This site poses a problem of mixed chemistry: its helices put greasy side chains among many lysines and arginines, so a binder must cover hydrocarbon without stranding charge. The target is a periplasmic heavy metal sensor from Reichenbachiella, possibly just one domain of it.

Target sequence: MKSNLTNSIMIIVLLISTSAFAKAQRGPSPEARKKLEAAKIGLISERLMLTPEQAQKFWPIYNEYSQKRRANHEAFRKKRREYNPETASDSETKDLLTLGRETKKREFDLDKEYSERMLSVIDSKQLLSLHQAERDFKEKLLRHLEQRRKGRQGNKPNEDKQKLHHQDQKSLR

The starting design, a 66-residue minibinder with three helices: RRLSRSERRRRRLRRLIRLIIALINGEDFEIAVDDFLNDDDGGDGDDEEYIEEILDIIIEVIEALA

Here is the predicted structure of the unmutated complex.
Amino acid sequence: MKSNLTNSIMIIVLLISTSAFAKAQRGPSPEARKKLEAAKIGLISERLMLTPEQAQKFWPIYNEYSQKRRANHEAFRKKRREYNPETASDSETKDLLTLGRETKKREFDLDKEYSERMLSVIDSKQLLSLHQAERDFKEKLLRHLEQRRKGRQGNKPNEDKQKLHHQDQKSLR
Amino acid sequence: RRLSRSERRRRRLRRLIRLIIALINGEDFEIAVDDFLNDDDGGDGDDEEYIEEILDIIIEVIEALA
């Protein structure tokens, strides 16, 4: 009797584990995702110089903001993926343009609402530091990705960093 | 259904280019990275090493800025 229950529990644990593993096959490992999240938390905490009290109140607000931003972009991402410019009707194209504008409007509204909520916990210099950290990350990441893209194109990349510098200035917008 | 090596290379390049365009257009890095990680562009699982390689670059950049 006890060994049948133990076997059933082991089978259930194995089934749960294999299901999670099968779903993870479409992307990076759970360990890599956790490492990314930890790195992001570390960057923001250090750049804003969050006190322990601020961190306790800030992170729930920031995480809710991030979730809502991802949800806002999900419908647009799905629609763009399904869109085929060679077969799409004019109506389908106009709908995608409209959804894009609506997504940008909601992004602005979310930024405004959550900036006000963050400022109830952190000061304005800390909020500016959050935006600067994001800008610095975008600029550095874009430079690395462009270098990687050009390196895979050919044998003799030589001027890639100068091109990334120009793109960095345009990205500041 | 198995993709040729050339088709996989083009798909990986398109995925990378979409990430680059998102960053240039001023999208938040979380959204752009999330789109990259969850891009359902007909892959059959062969892209796992590529995706983790790009994610390692992302993590290195974050850590260098900390």

All structures and binding effects here are computed rather than measured, and may be mistaken. Each mutant is made from, and compared with, the best design so far. Substitutions are always in the binder.

## Mutant 1

Q: Suppose E27P+V61T+I62L is introduced. What happens to binding?

A: It probably weakens greatly. Beforehand, loop residue E27 grazes target K138, while V61 and I62 in helix 3 share target F137. The mutant has no reliable pose, so contacts cannot identify the cause.

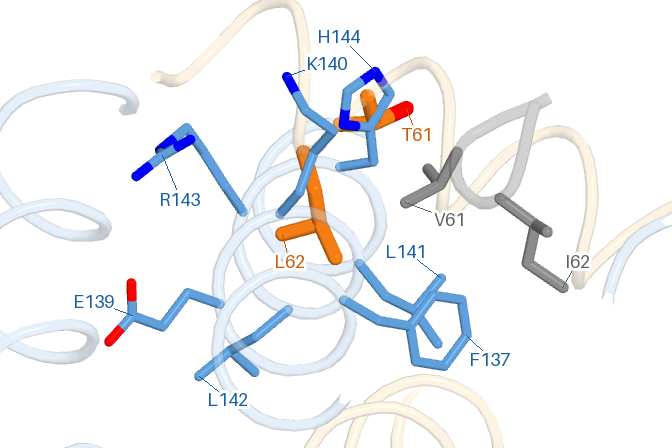
V61T+I62L overlaid on the earlier pose near target F137 and H144, with old side chains gray, new ones orange and target residues blue. Each close-up shows one of several predicted models, with close polar atoms joined by dashes; only those that persist from model to model count as bonds in the text.

## Mutant 2

Q: Should G45Q+I57Y+V61W go into affinity maturation?

A: No; it is predicted to undermine binding badly. Binder G45 has no steady contact, but I57 and V61 both rest on target H144. Two large rings may crowd that spot, though no trustworthy pose emerges to show it.

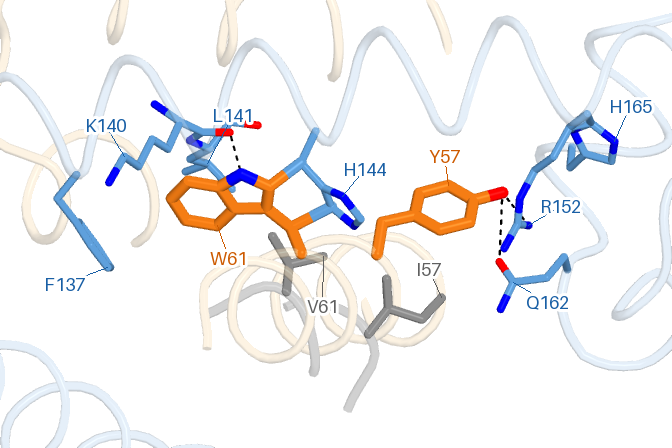
V61W+I57Y near target F137, L141 and H144.

## Mutant 3

Q: Is the binder worse after F29P+E48V+V61T?

A: Yes, it is expected to bind worse. F29, in helix 2, originally lies against target K40, E134 and F137, while binder E48 only brushes the target. The new pose is too uncertain to assign blame.

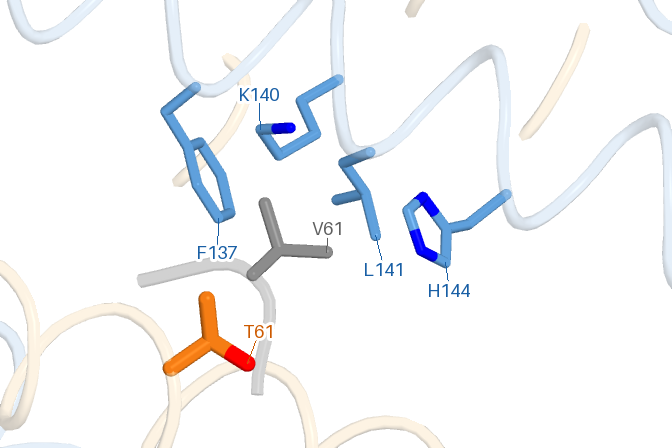
V61T overlaid on the earlier pose beside target F137, K140, L141 and H144.

## Mutant 4

Q: Does D34E+V61T+I62L leave affinity intact?

A: Predicted affinity actually increases, and this becomes the best design so far. Binder T61 keeps valine's packing and adds a hydrogen bond to target H144, as its similar shape and extra hydroxyl allow. Binder L62 adds target K40 to its contacts, and binder E34 still meets target R70. Mutant 1 shares two of these substitutions, so its loss probably reflects E27P, the absence of D34E, or both.

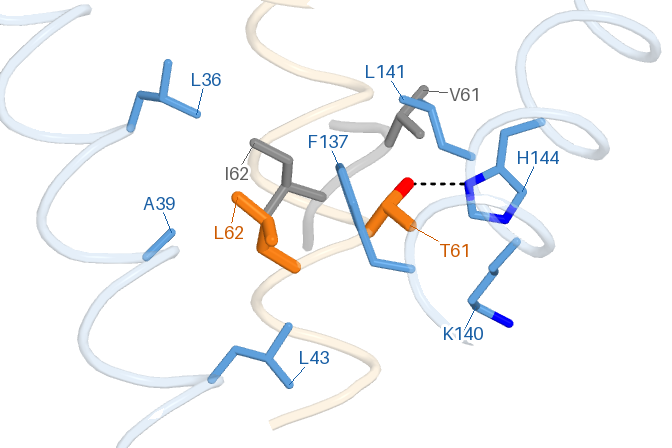
V61T+I62L among target A39, L43, F137 and H144.

## Mutant 5

Q: Does L19F+E34L weaken the interaction?

A: Yes, the modelled interaction weakens. In helix 1, binder F19 trades target L145 for L141, and binder L23 loses L141, perhaps displaced by the ring. Binder L34 still touches target R70 but has no charge to complement it.

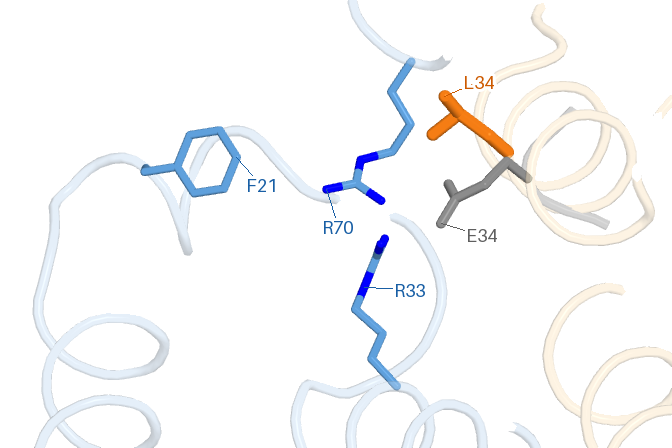
E34L near target R33 and R70.

## Mutant 6

Q: Suppose we introduce L23I+D44E+A66G. How does binding respond?

A: It likely weakens. Binder I23 keeps leucine's partners, target K138, L141 and L142. However, D44E loses a backbone hydrogen bond to target R26, and A66G removes the methyl resting on target L43. Those losses seem the likelier causes.

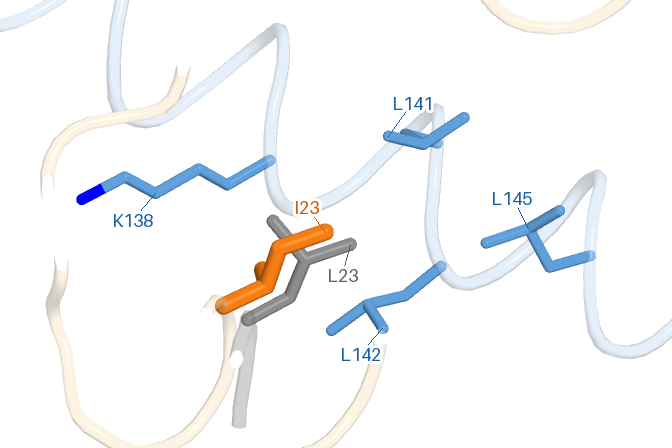
L23I beside target K138, L141 and L142.

## Mutant 7

Q: Does I31S+I54S+I57W belong in the maturation round?

A: No; it seems to damage predicted binding severely. Binder I31 normally covers target R69 and H73, I54 skims target L145, and I57 meets target H144 and R148. Serine offers less hydrocarbon and tryptophan needs more room, but without a dependable pose these remain guesses.

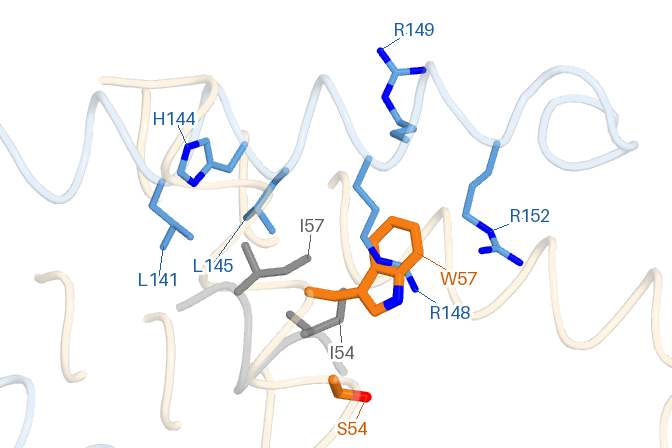
I57W+I54S overlaid on the earlier pose near target H144, L145 and R148.

## Mutant 8

Q: Is the binder worse after R9D+E27R+L55R?

A: Yes, computed binding is worse. Binder D9 gains a salt bridge to target R152, but E27R loses a backbone hydrogen bond to target K138, and L55R gives up target L36. The pose shifts, pulling binder I51 and E52 off target P28. Arginine may suit that nonpolar patch poorly.

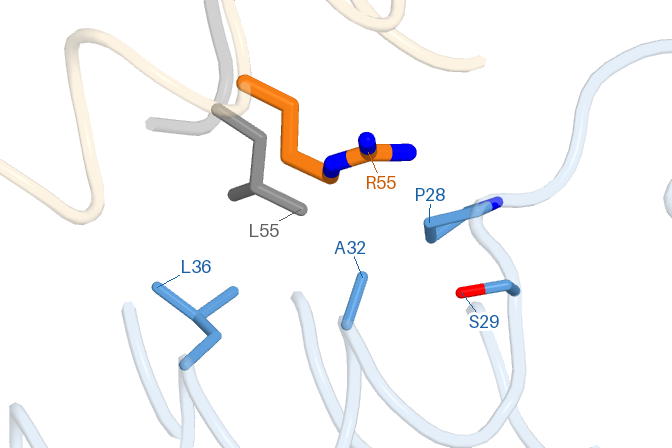
L55R beside target P28, A32 and L36.

## Mutant 9

Q: Does L23I+I24K+E27V preserve affinity?

A: More than that: predicted affinity rises sharply, and these substitutions carry forward. Binder K24 still lies on target L142 and adds a salt bridge to target E146, using both its hydrocarbon stem and its charged tip. Binder V27 reaches target H73, while binder I23 keeps its packing and gains a backbone hydrogen bond to target K138. L23I also appears in mutant 6, so it does not guarantee a gain.

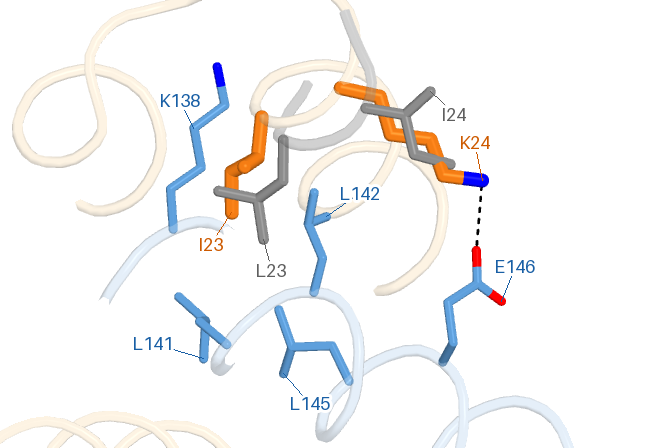
L23I+I24K near target K138, L142 and E146.

## Mutant 10

Q: Does E34L+I54F+I57F loosen the interaction?

A: Yes, greatly, in the prediction. E34L removes the salt bridge that the binder now makes with target R33. Both phenylalanines reach target L141, while binder T61 loses it and binder I51 leaves target P28. The added bulk may unseat helix 3.

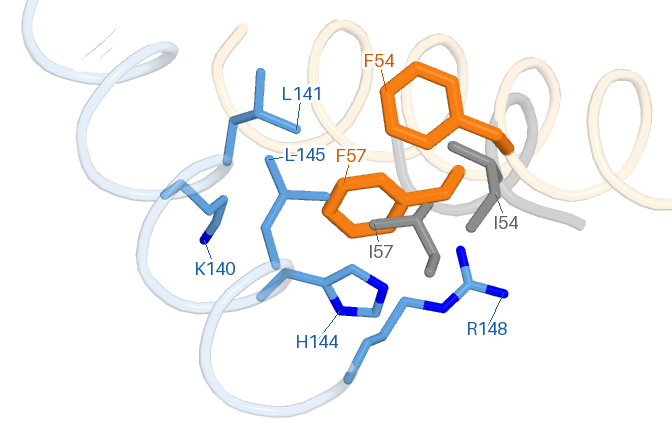
I57F+I54F near target L141, H144 and L145.

## Mutant 11

Q: Suppose I20N+I59F+L65A goes in. What follows?

A: Binding probably falls steeply, and no credible pose remains. All three positions normally pack on the target: I20 on its L145, E146 and R149, I59 on its K35 and L36, and L65 on its F137 and K140. Changing polarity or size at all three may be too disruptive.

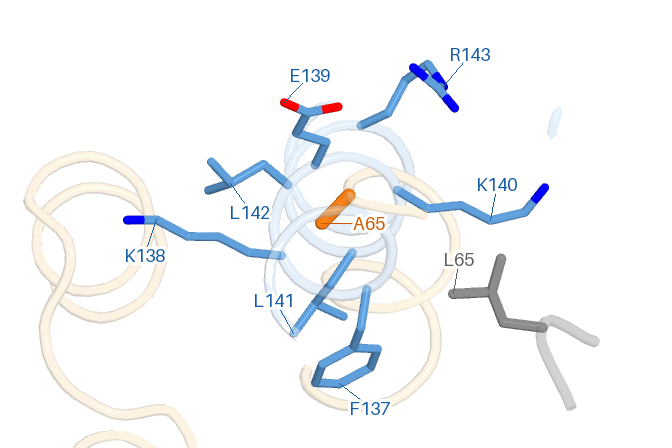
L65A overlaid on the earlier pose near target F137 and K140.

## Mutant 12

Q: Should G26A+E52D+I59S be taken into maturation?

A: No; predicted binding suffers heavily. Binder G26 hardly meets the target, but E52 packs on target P28 and hydrogen-bonds to target S29. Aspartate may fall short, and serine at 59 would cover less of target L36. An unresolved pose leaves both ideas untested.

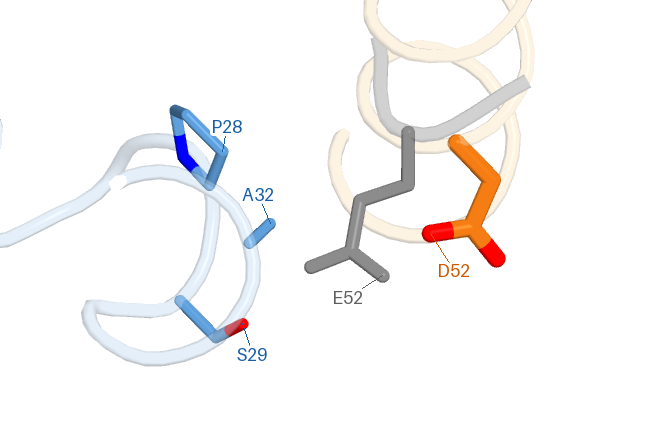
E52D overlaid on the earlier pose beside target P28, S29 and A32.

## Mutant 13

Q: Does the binder become worse with K24I+E34D+T61V?

A: Yes, it is expected to bind far worse. Restoring these starting residues removes salt bridges to target E146 and R33 and the hydrogen bond to target H144. Helix 1 also loses contacts with target R149. The three polar links seem valuable together, though none is tested alone.

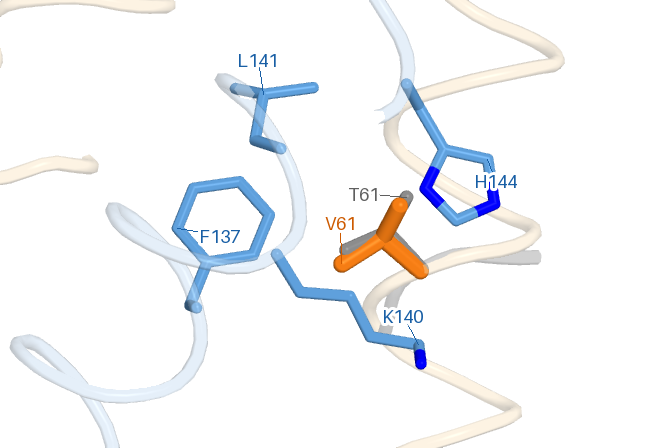
T61V among target F137, K140, L141 and H144.

## Mutant 14

Q: Does affinity survive R9A+E48D+L55Q intact?

A: No, predicted affinity plunges. Binder positions 9 and 48 have little contact before or after. Binder Q55 gains a hydrogen bond to the backbone of target A32, but binder E52 loses both of its bonds to target S29. As in mutant 8, a polar residue at 55 may disturb this neighboring anchor.

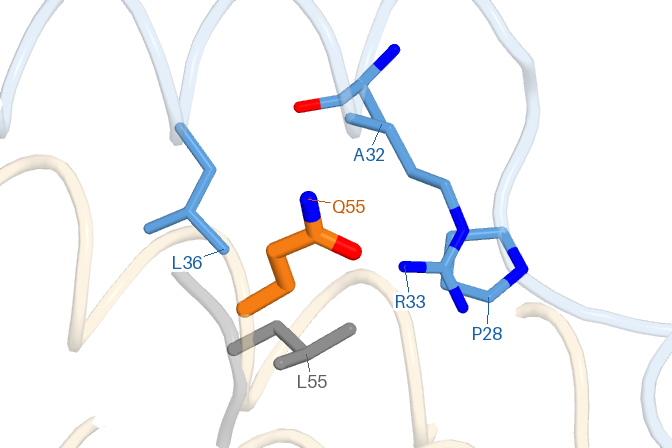
L55Q near target P28, A32 and L36.

## Mutant 15

Q: Does R1M+F29P weaken the interaction?

A: No, the modelled interaction tightens, and both substitutions are kept. Position 1 has no steady contact either way. Binder P29 keeps target F137 and exchanges target L141 for K138. Elsewhere, binder N38 hydrogen-bonds to target R33, and binder L55 regains target A32 and L36. Proline often suits a helix's first turn, but mutant 3 also carries F29P, so any benefit presumably depends on its surroundings.

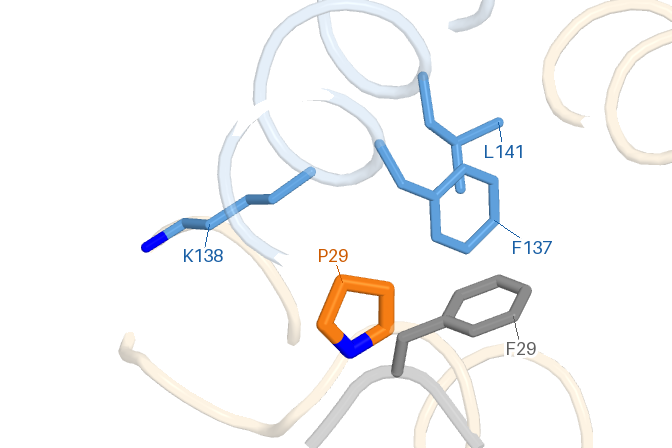
F29P beside target F137, K138 and L141.

## Mutant 16

Q: Suppose N38E+L65V is introduced. What happens to binding?

A: Probably little at all, and the best design so far stays. Binder V65 retains leucine's contacts with target L43, D136, F137 and K140, plus the backbone hydrogen bond to target R47. N38E loses the bond to target R33 and puts like charge near target E74, at no evident net cost.

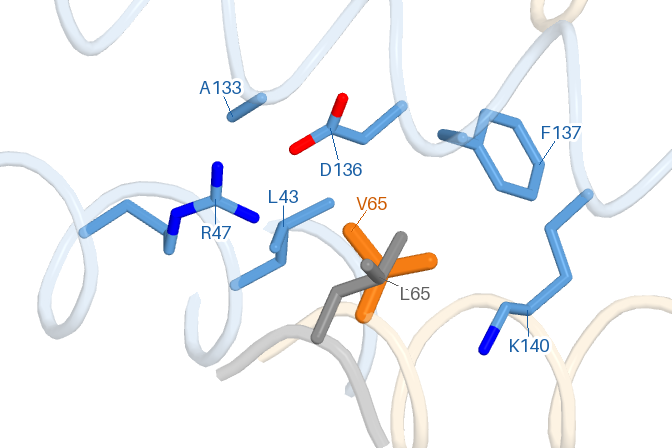
L65V among target L43, R47, F137 and K140.

## Mutant 17

Q: Should D28I+I58S+L65F enter the maturation round?

A: No; it is predicted to undermine binding severely. D28I removes the charge paired with target R69, I58S strips hydrocarbon facing target F137 and L141, and L65F enlarges a well-surrounded side chain. With no convincing pose, their effects cannot be separated.

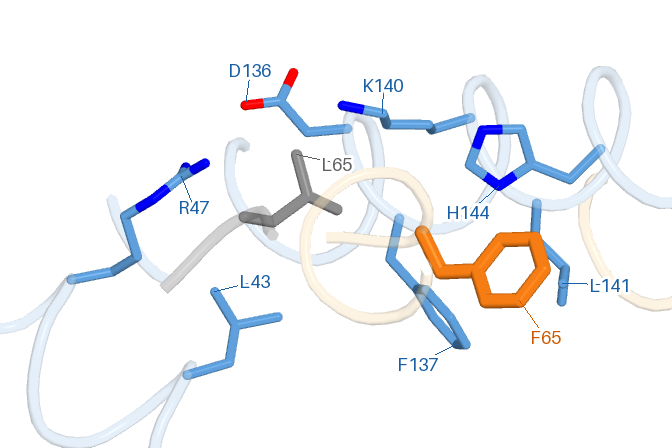
L65F overlaid on the earlier pose near target L43, F137 and K140.

## What this target asks of a binder

The best design overall is mutant 15, which carries R1M+L23I+I24K+E27V+F29P+D34E+V61T+I62L and is predicted to bind far better than the start.

Final sequence: MRLSRSERRRRRLRRLIRLIIAIKNGVDPEIAVEDFLNDDDGGDGDDEEYIEEILDIIIETLEALA

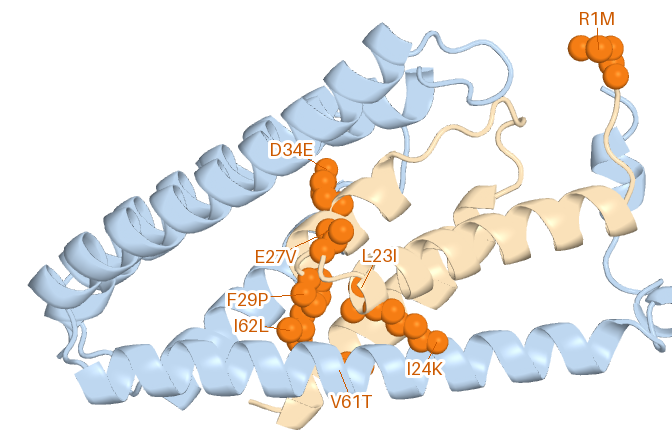
The final complex, with the target pale blue, the binder pale orange and side chains that differ from the start as orange spheres.

The predictions favor a core of medium-sized aliphatic side chains. Binder L16, L19, I20 and I23 cover the target's stretch from L141 to R149. Binder I58, L62 and L65 gather around target F137, with valine apparently tolerated at 65, while binder L55 and I59 cover target L36. Binder V27 and I31 meet target H73, and P29 sits against target F137 and K138.

Around this core, they favor polar groups with matching partners: binder K24 with target E146, T61 with target H144, and E52 with target S29. Binder acids at 28, 30, 34, 35 and 53 pair with the target's basic residues.

They disfavor aromatic bulk at binder positions 19, 54, 57 and 61, polar replacements at 55, serine in the packed core, and loss of the glutamate at 34. Every mutant combines substitutions, so these preferences are inferences from groups of changes.